Biochemist: What is the starting design, and how does it sit on the MPN domain of UPF0758 protein Pcar_0065 from Syntrophotalea carbinolica?

Target: RYTSPQAVFAHFHERLRDHKRERFIALLLDSKNRLLREVGISEGSLTASIVHPRDVFAPVVRESAAAVLFVHNHPSGDPSPSREDLDITQRLREVGELMGVRVLDHIIIGDEGYVSLADRGVL

Starting minibinder: QAEFLDKELMTPEQIRLMRRAAEKIEERYAPSASVFFVFPRRRGGRLYFVFLVRIRRGGRDRDRVYSFTEEEMREFLRQ

Co-folded model of the target and the binder:
């Protein structure tokens, strides 16, 4: 079902752009990239919330996901990644590699656009 | 301290065995290693117990994976 960052943006933009809080969502995918489950990982205040790898990978184990894709919004409307966004993305990728779970992308949603960390070469 | 991913897939006895195995792995590499995730995994109809280990040496981290059947874990604990 996941085919591109644009498709993810189209699905989540309306849902997330008006939120006053950061929401971090994991999309758990099977080996053919079909959606198994959408999991809300965190919802914070206007500051970035802490994403703990346990909160991502416990559902991954439970669902036997082969891949995961992350989506979150910046209430500021600016989709540019923070240092914290880059750090957690790298950590989640590293744990995923050990577990044999592909981290496909991390899509950051702003008011009028998005950033794909895979397109930025982060992943 | 090791975090168990999805304890609901494990019996209390299996959880106890995994804690003991995690401790033994950490003792083998003390003080440079910690087991950070522990979880069950089914492959080919067999149940495996997986341990993700971080080994920190000379300012560098190395990660290792231990994977045991229950019998292999019990044998590991006897050594």
């Amino acid at each position: 079902r996941y085919t591109s960052p644009q498709a993810v943006f189209a699905h989540f933009h309306e849902r997330l752009r008006d939120h006053k809080r950061e929401r971090f969502i994991a999309l758990l995918l099977d080996s053919k990239n079909r959606l198994l489950r959408e999991v809300g990982i965190s919802e914070g205040s206007l500051t970035a919330s802490i994403v703990h790898p346990r909160d991502v990978f416990a559902p991954v184990v439970r669902e036997s996901a082969a891949a995961v894709l992350f989506v979150h919004n910046h209430p500021s409307g600016d989709p540019s990644p923070s240092r914290e966004d880059l750090d957690i993305t790298q950590r989640l990728r590293e744990v995923g590699e050990l577990m044999g779970v592909r981290v496909l992308d991390h899509i950051i949603i702003g008011d009028e656009g998005y950033v794909s960390l895979a397109d930025r070469g982060v992943l | 301290q090791a975090e168990f991913l999805d304890k609901e897939l494990m019996t209390p006895e299996q959880i106890r065995l995994m804690r003991r195995a995690a401790e033994k792995i950490e003792e083998r590499y003390a003080p440079s290693a910690s087991v950070f995730f522990v979880f069950p995994r089914r492959r080919g109809g067999r149940l495996y117990f997986v341990f993700l280990v971080r080994i920190r040496r000379g300012g560098r981290d190395r990660d290792r994976v231990y994977s045991f059947t229950e019998e292999e874990m019990r044998e590991f604990l006897r050594q």

Structural biologist: The binder lays its strands and a loop against target helices. Its Phe37 rests on target Pro53, Arg54, Phe57 and Val95, its Phe39 meets target Val61 and Met99, and its Arg41 hydrogen bonds to that methionine's backbone. All structures and binding outcomes here are computed predictions, not measurements.

Biochemist: What does changing binder Phe37 to Tyr do to those contacts?

Structural biologist: It is predicted to weaken binding greatly. The mutant cannot be placed reliably, so any cost of burying the hydroxyl is conjecture.

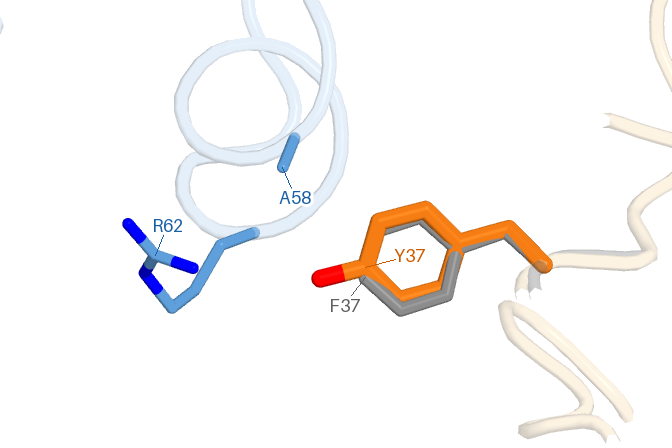
Phe37 to Tyr near target Ala58 and Arg62, with the old binder overlaid on the new pose, the old side chain gray, the new orange and target residues blue. The close-ups each come from a single predicted structure, whose polar contacts are dashed; the discussion ignores those that don't recur across predictions.

Biochemist: And binder Phe37 to Leu?

Structural biologist: The predicted effect is strongly negative, with no dependable placement. This arrangement may rely on the ring's broad surface.

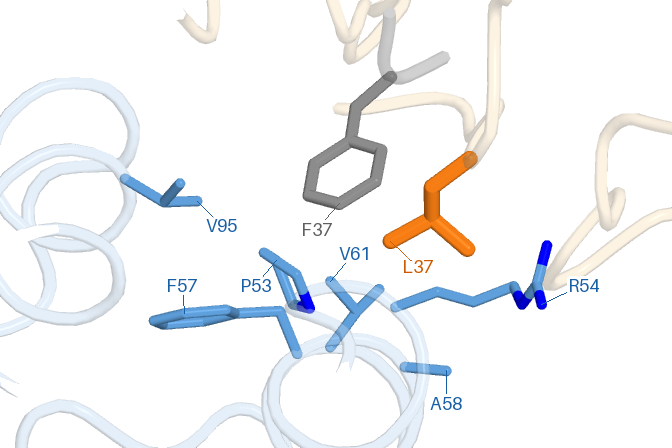
Phe37 to Leu beside target Pro53, Arg54, Phe57 and Val95.

Biochemist: Suppose binder Phe37 to Leu comes with Asp61 to Glu, where the aspartate has no lasting contact.

Structural biologist: Predicted binding is weaker than at the start. The geometry is too uncertain to explain why.

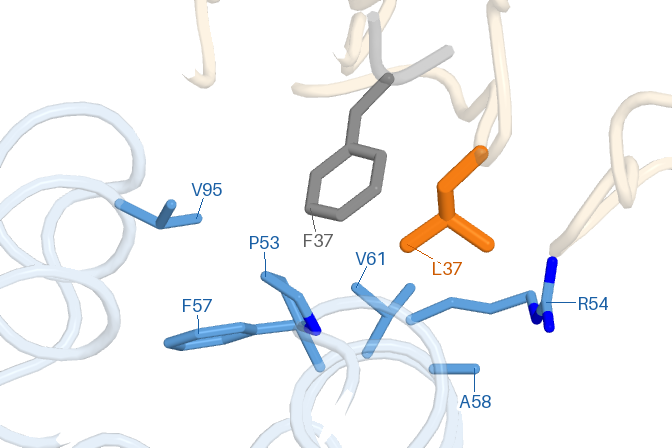
Phe37 to Leu with target Phe57, Ala58 and Val61.

Biochemist: Binder Phe36 grazes target Val95 and Leu98. What about Phe36 to Trp?

Structural biologist: That is predicted to weaken binding sharply. No clear placement emerges; perhaps the larger ring is hard to accommodate.

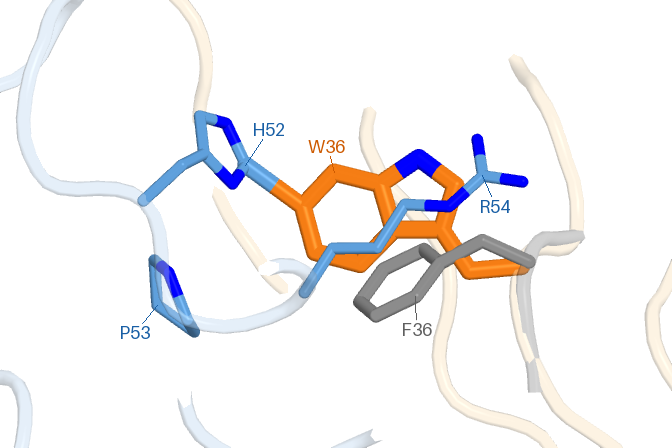
Phe36 to Trp, overlaid near target His52, Pro53 and Arg54.

Biochemist: How about binder Phe37 to Trp on the target's Phe57 patch, plus Phe4 to Asn, which replaces a residue without a regular partner?

Structural biologist: The predicted effect is very negative. The binder's position is unresolved, and neither substitution can be blamed alone.

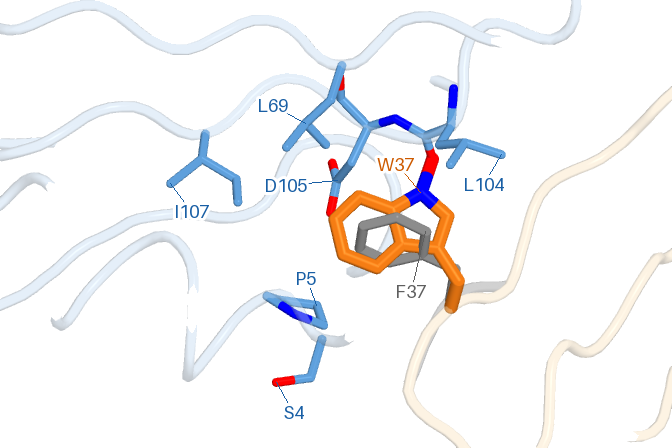
Phe37 to Trp, overlaid near target Leu69, Leu104 and Ile107.

Biochemist: Binder Asp6 touches target Val61 and Arg62. What if Asp6 to Leu accompanies Phe37 to Leu?

Structural biologist: The pair is predicted to weaken binding. Binder Leu6 keeps both neighbours, but Leu37 only brushes target Val95 and Met99. That lost packing may outweigh gains such as a salt bridge from binder Glu8 to target Arg62.

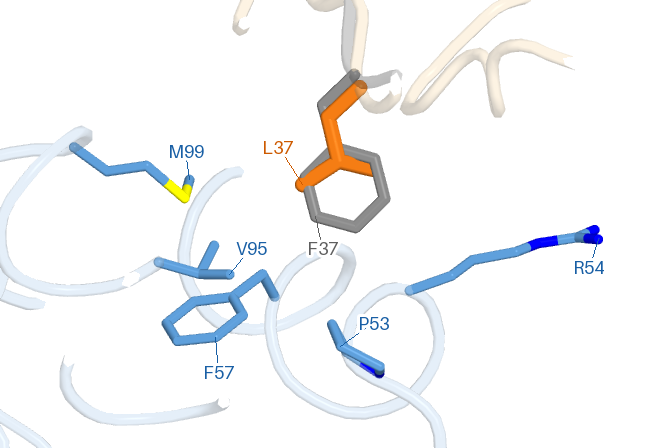
Phe37 to Leu with target Phe57, Val95 and Met99.

Biochemist: At that same loop site, what about binder Asp6 to Asn, with Glu13 to Ser at a helix position lacking steady contact?

Structural biologist: The predicted effect is negative. There are no trustworthy contacts to interpret.

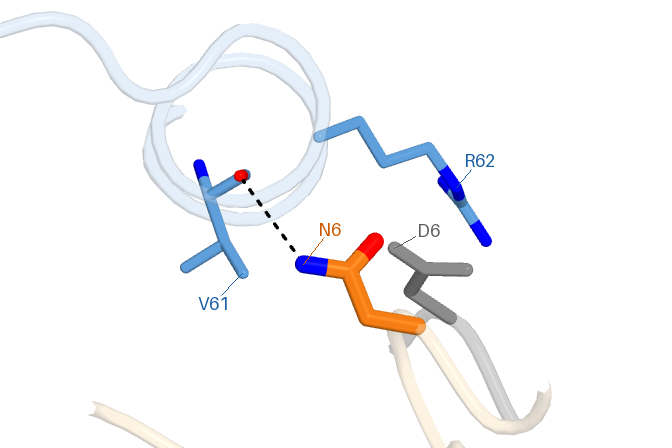
Asp6 to Asn, overlaid beside target Val61 and Arg62.

Biochemist: And binder Asp6 to Leu with Arg54 to Glu? That strand arginine has no consistent target partner.

Structural biologist: This mutant is predicted to strengthen binding greatly and becomes the running best. The binder shifts: its Leu6 touches target Val61, while its Glu54 hydrogen bonds to target His52 and forms a salt bridge with target Arg91. Binder Glu3 also pairs with target Arg62. An acid probably suits this arginine-rich face, and leucine suits valine, but their contributions are not isolated.

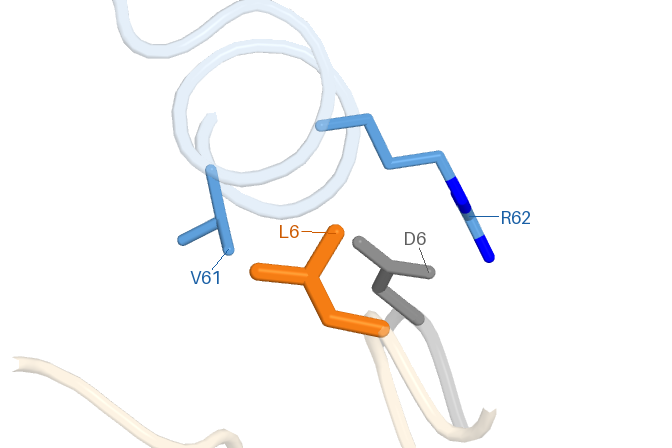
Asp6 to Leu, overlaid beside target Val61 and Arg62.

Biochemist: Binder Phe37 now meets target Arg54, Phe57, Ala58, Val61 and Met99, while binder Asp63 pairs with target Arg91 and touches Val95. What about Phe37 to Tyr with Asp63 to Ile?

Structural biologist: Predicted binding falls far below the running best, and the placement is unreliable. Isoleucine cannot keep the salt bridge, and the hydroxyl may suit the largely nonpolar patch poorly.

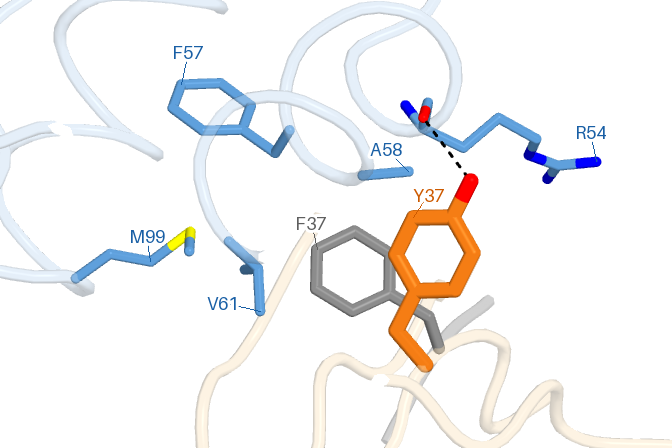
Phe37 to Tyr among target Arg54, Phe57, Val61 and Met99.

Biochemist: Binder Phe36 now lies against target His52 and Arg54. What does Phe36 to Glu do?

Structural biologist: The predicted effect is slightly positive, and the substitution carries forward. Glutamate keeps both neighbours and adds a salt bridge to target Arg54, as does binder Glu3. Charge pairing plausibly helps, though binder Leu52 loses contact with target Met99.

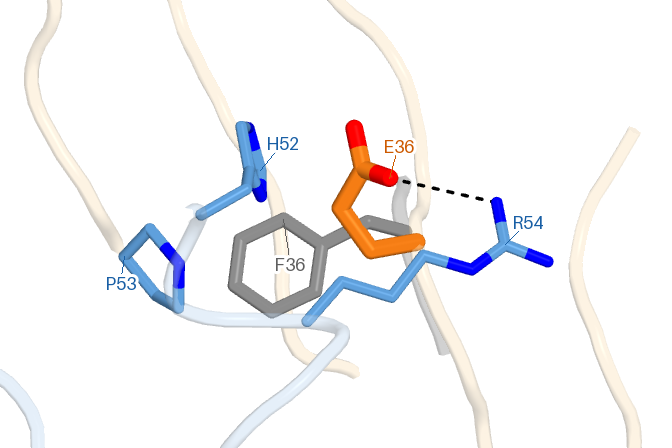
Phe36 to Glu beside target His52, Pro53 and Arg54.

Biochemist: Binder Phe37 covers the target's Phe57 patch, and binder Arg64 has no lasting contact. What about Phe37 to Leu with Arg64 to Lys?

Structural biologist: The predicted effect is strongly negative. Without a reliable placement, the contacts offer no explanation.

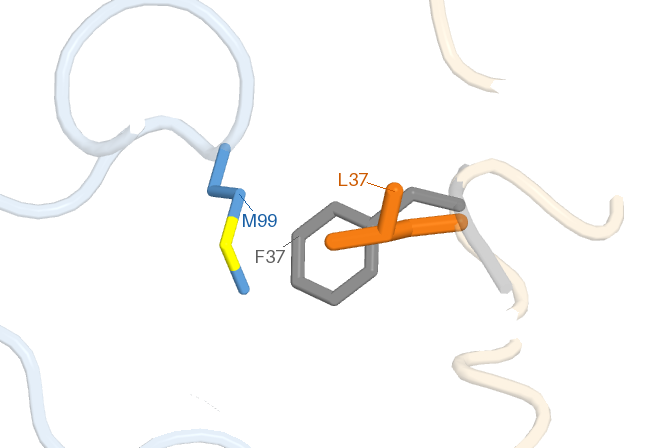
Phe37 to Leu, overlaid near target Met99.

Biochemist: Binder Leu5 touches target Ala58 and Val61, and binder Glu36 pairs with target Arg54. What if Leu5 to Phe comes with Glu36 to Gln?

Structural biologist: Together they are predicted to weaken binding severely, leaving no settled arrangement. The lost charge, the added bulk or both could be responsible.

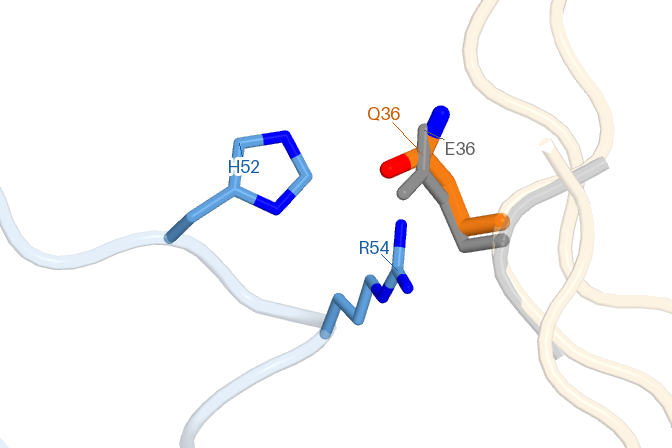
Glu36 to Gln beside target His52 and Arg54.

Biochemist: What about binder Phe37 to Met on the target's Phe57 patch, with binder Arg41 to Ala at the hydrogen bond to target Met99?

Structural biologist: Predicted binding is essentially unchanged, so the running best stays. Binder Met37 touches target Arg54, Phe57 and Ala58, while binder Ala41 has no steady partner. A new backbone hydrogen bond between binder Gln1 and target Arg54 may offset the losses.

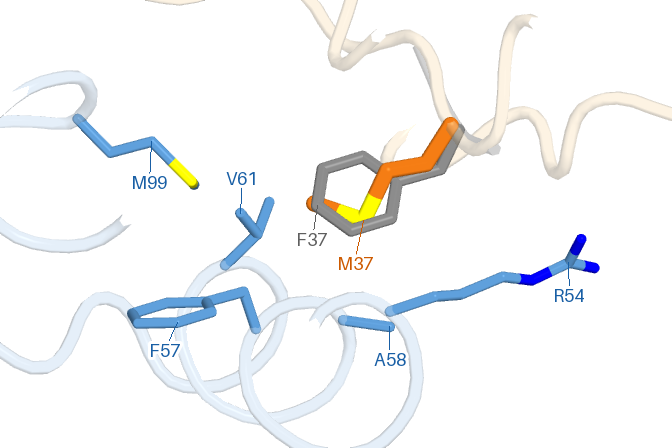
Phe37 to Met among target Arg54, Phe57 and Ala58.

Biochemist: And binder Arg64 to Lys alone, where the arginine has no regular target contact?

Structural biologist: It is predicted to weaken binding. The lysine skims target Leu98, and binder Glu36 loses its packing against target His52, but neither clearly explains the result.

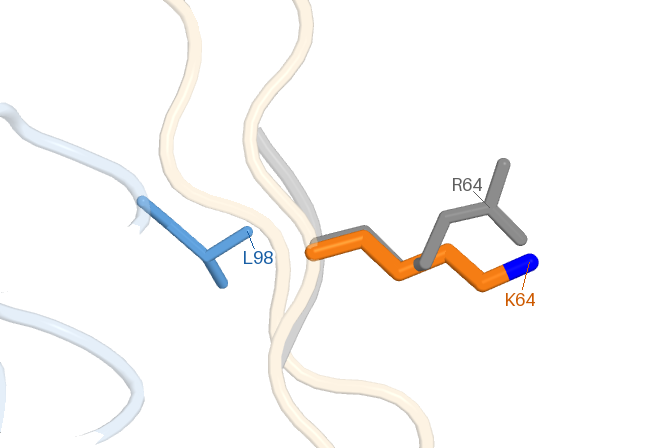
Arg64 to Lys near target Leu98.

Biochemist: Binder Asp61 now forms a salt bridge with target Arg91, and binder Phe37 still covers its patch. How does Phe37 to Leu with Asp61 to Glu fare here?

Structural biologist: The predicted effect is positive, giving a new running best. Binder Leu37 touches target Arg54, Phe57 and Ala58, and binder Glu61 rests against target Arg91 without the salt bridge. Binder Gln1 gains a backbone hydrogen bond with target Arg54, and binder Leu52 reaches target Val95. The same pair is unfavourable in the starting design, so its value probably depends on the shifted pose.

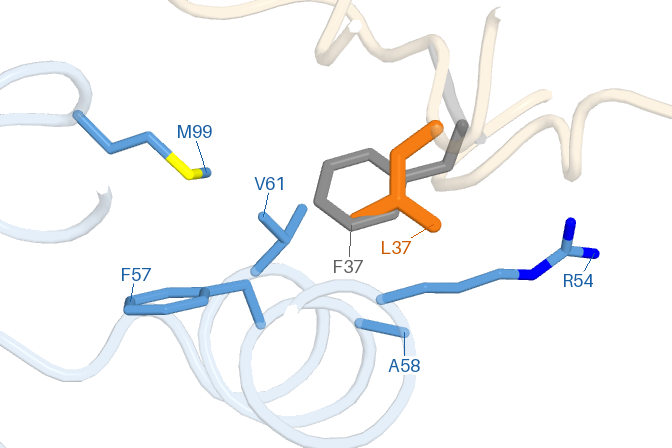
Phe37 to Leu among target Arg54, Phe57 and Ala58.

Biochemist: Binder Ser32 has no stable contact, while its Asp63 still engages target Arg91 and Val95. What about Ser32 to Asp with Asp63 to Leu?

Structural biologist: That mutant is predicted to weaken binding greatly. Binder Asp32 finds no partner, and Leu63 meets target Pro53 and Val95 but gives up the salt bridge. Binder Gln1 and Glu3 also lose their bonds to target Arg54. These polar losses may outweigh a new bridge from binder Glu61 to target Arg91.

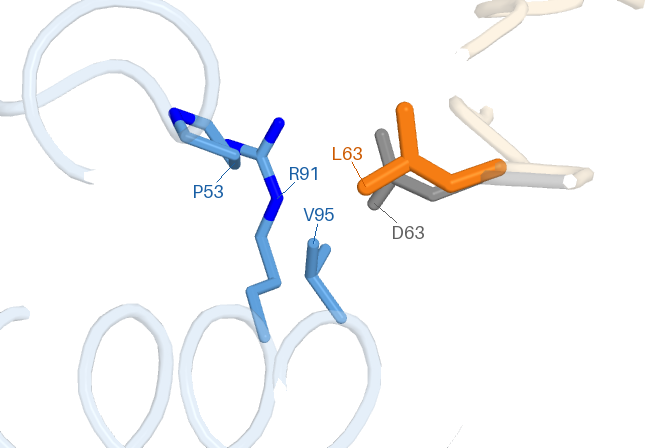
Asp63 to Leu beside target Pro53, Arg91 and Val95.

Biochemist: Which design is best overall?

Structural biologist: The binder carrying Asp6 to Leu, Phe36 to Glu, Phe37 to Leu, Arg54 to Glu and Asp61 to Glu. It has a confidently modelled interface and is predicted to bind far better than the start.

Its sequence: QAEFLLKELMTPEQIRLMRRAAEKIEERYAPSASVELVFPRRRGGRLYFVFLVEIRRGGRERDRVYSFTEEEMREFLRQ

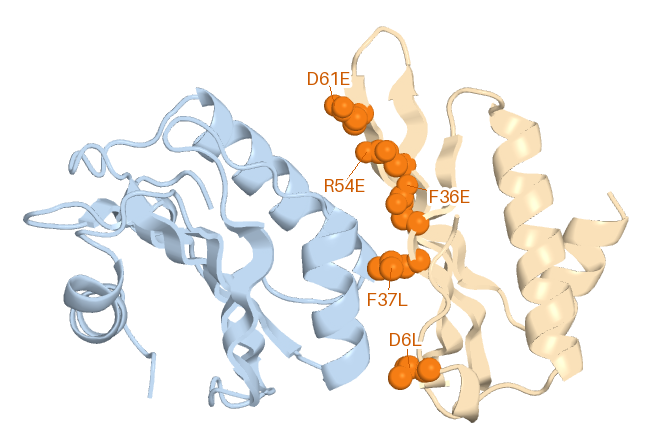
The final complex, with the target pale blue, the binder pale orange and side chains that differ from the start as orange spheres.

Biochemist: What does this target want from a binder?

Structural biologist: The predictions favor a hydrophobic centre edged with acids. Binder Leu5, Leu6, Leu37 and Phe39 cover target Phe57, Ala58, Val61 and Met99, while binder Leu52 and Val65 meet target Val95 and Leu98. Acids at binder positions 3, 36, 54 and 63 pair with target Arg54, Arg62 and Arg91.

Binder position 37 takes phenylalanine, methionine or leucine, depending on the accompanying substitutions. The predictions disfavor tyrosine there, tryptophan at 36 and lysine at 64. They also argue against tryptophan at 37 and against removing the acids at 36 and 63, though that evidence comes mostly from paired substitutions.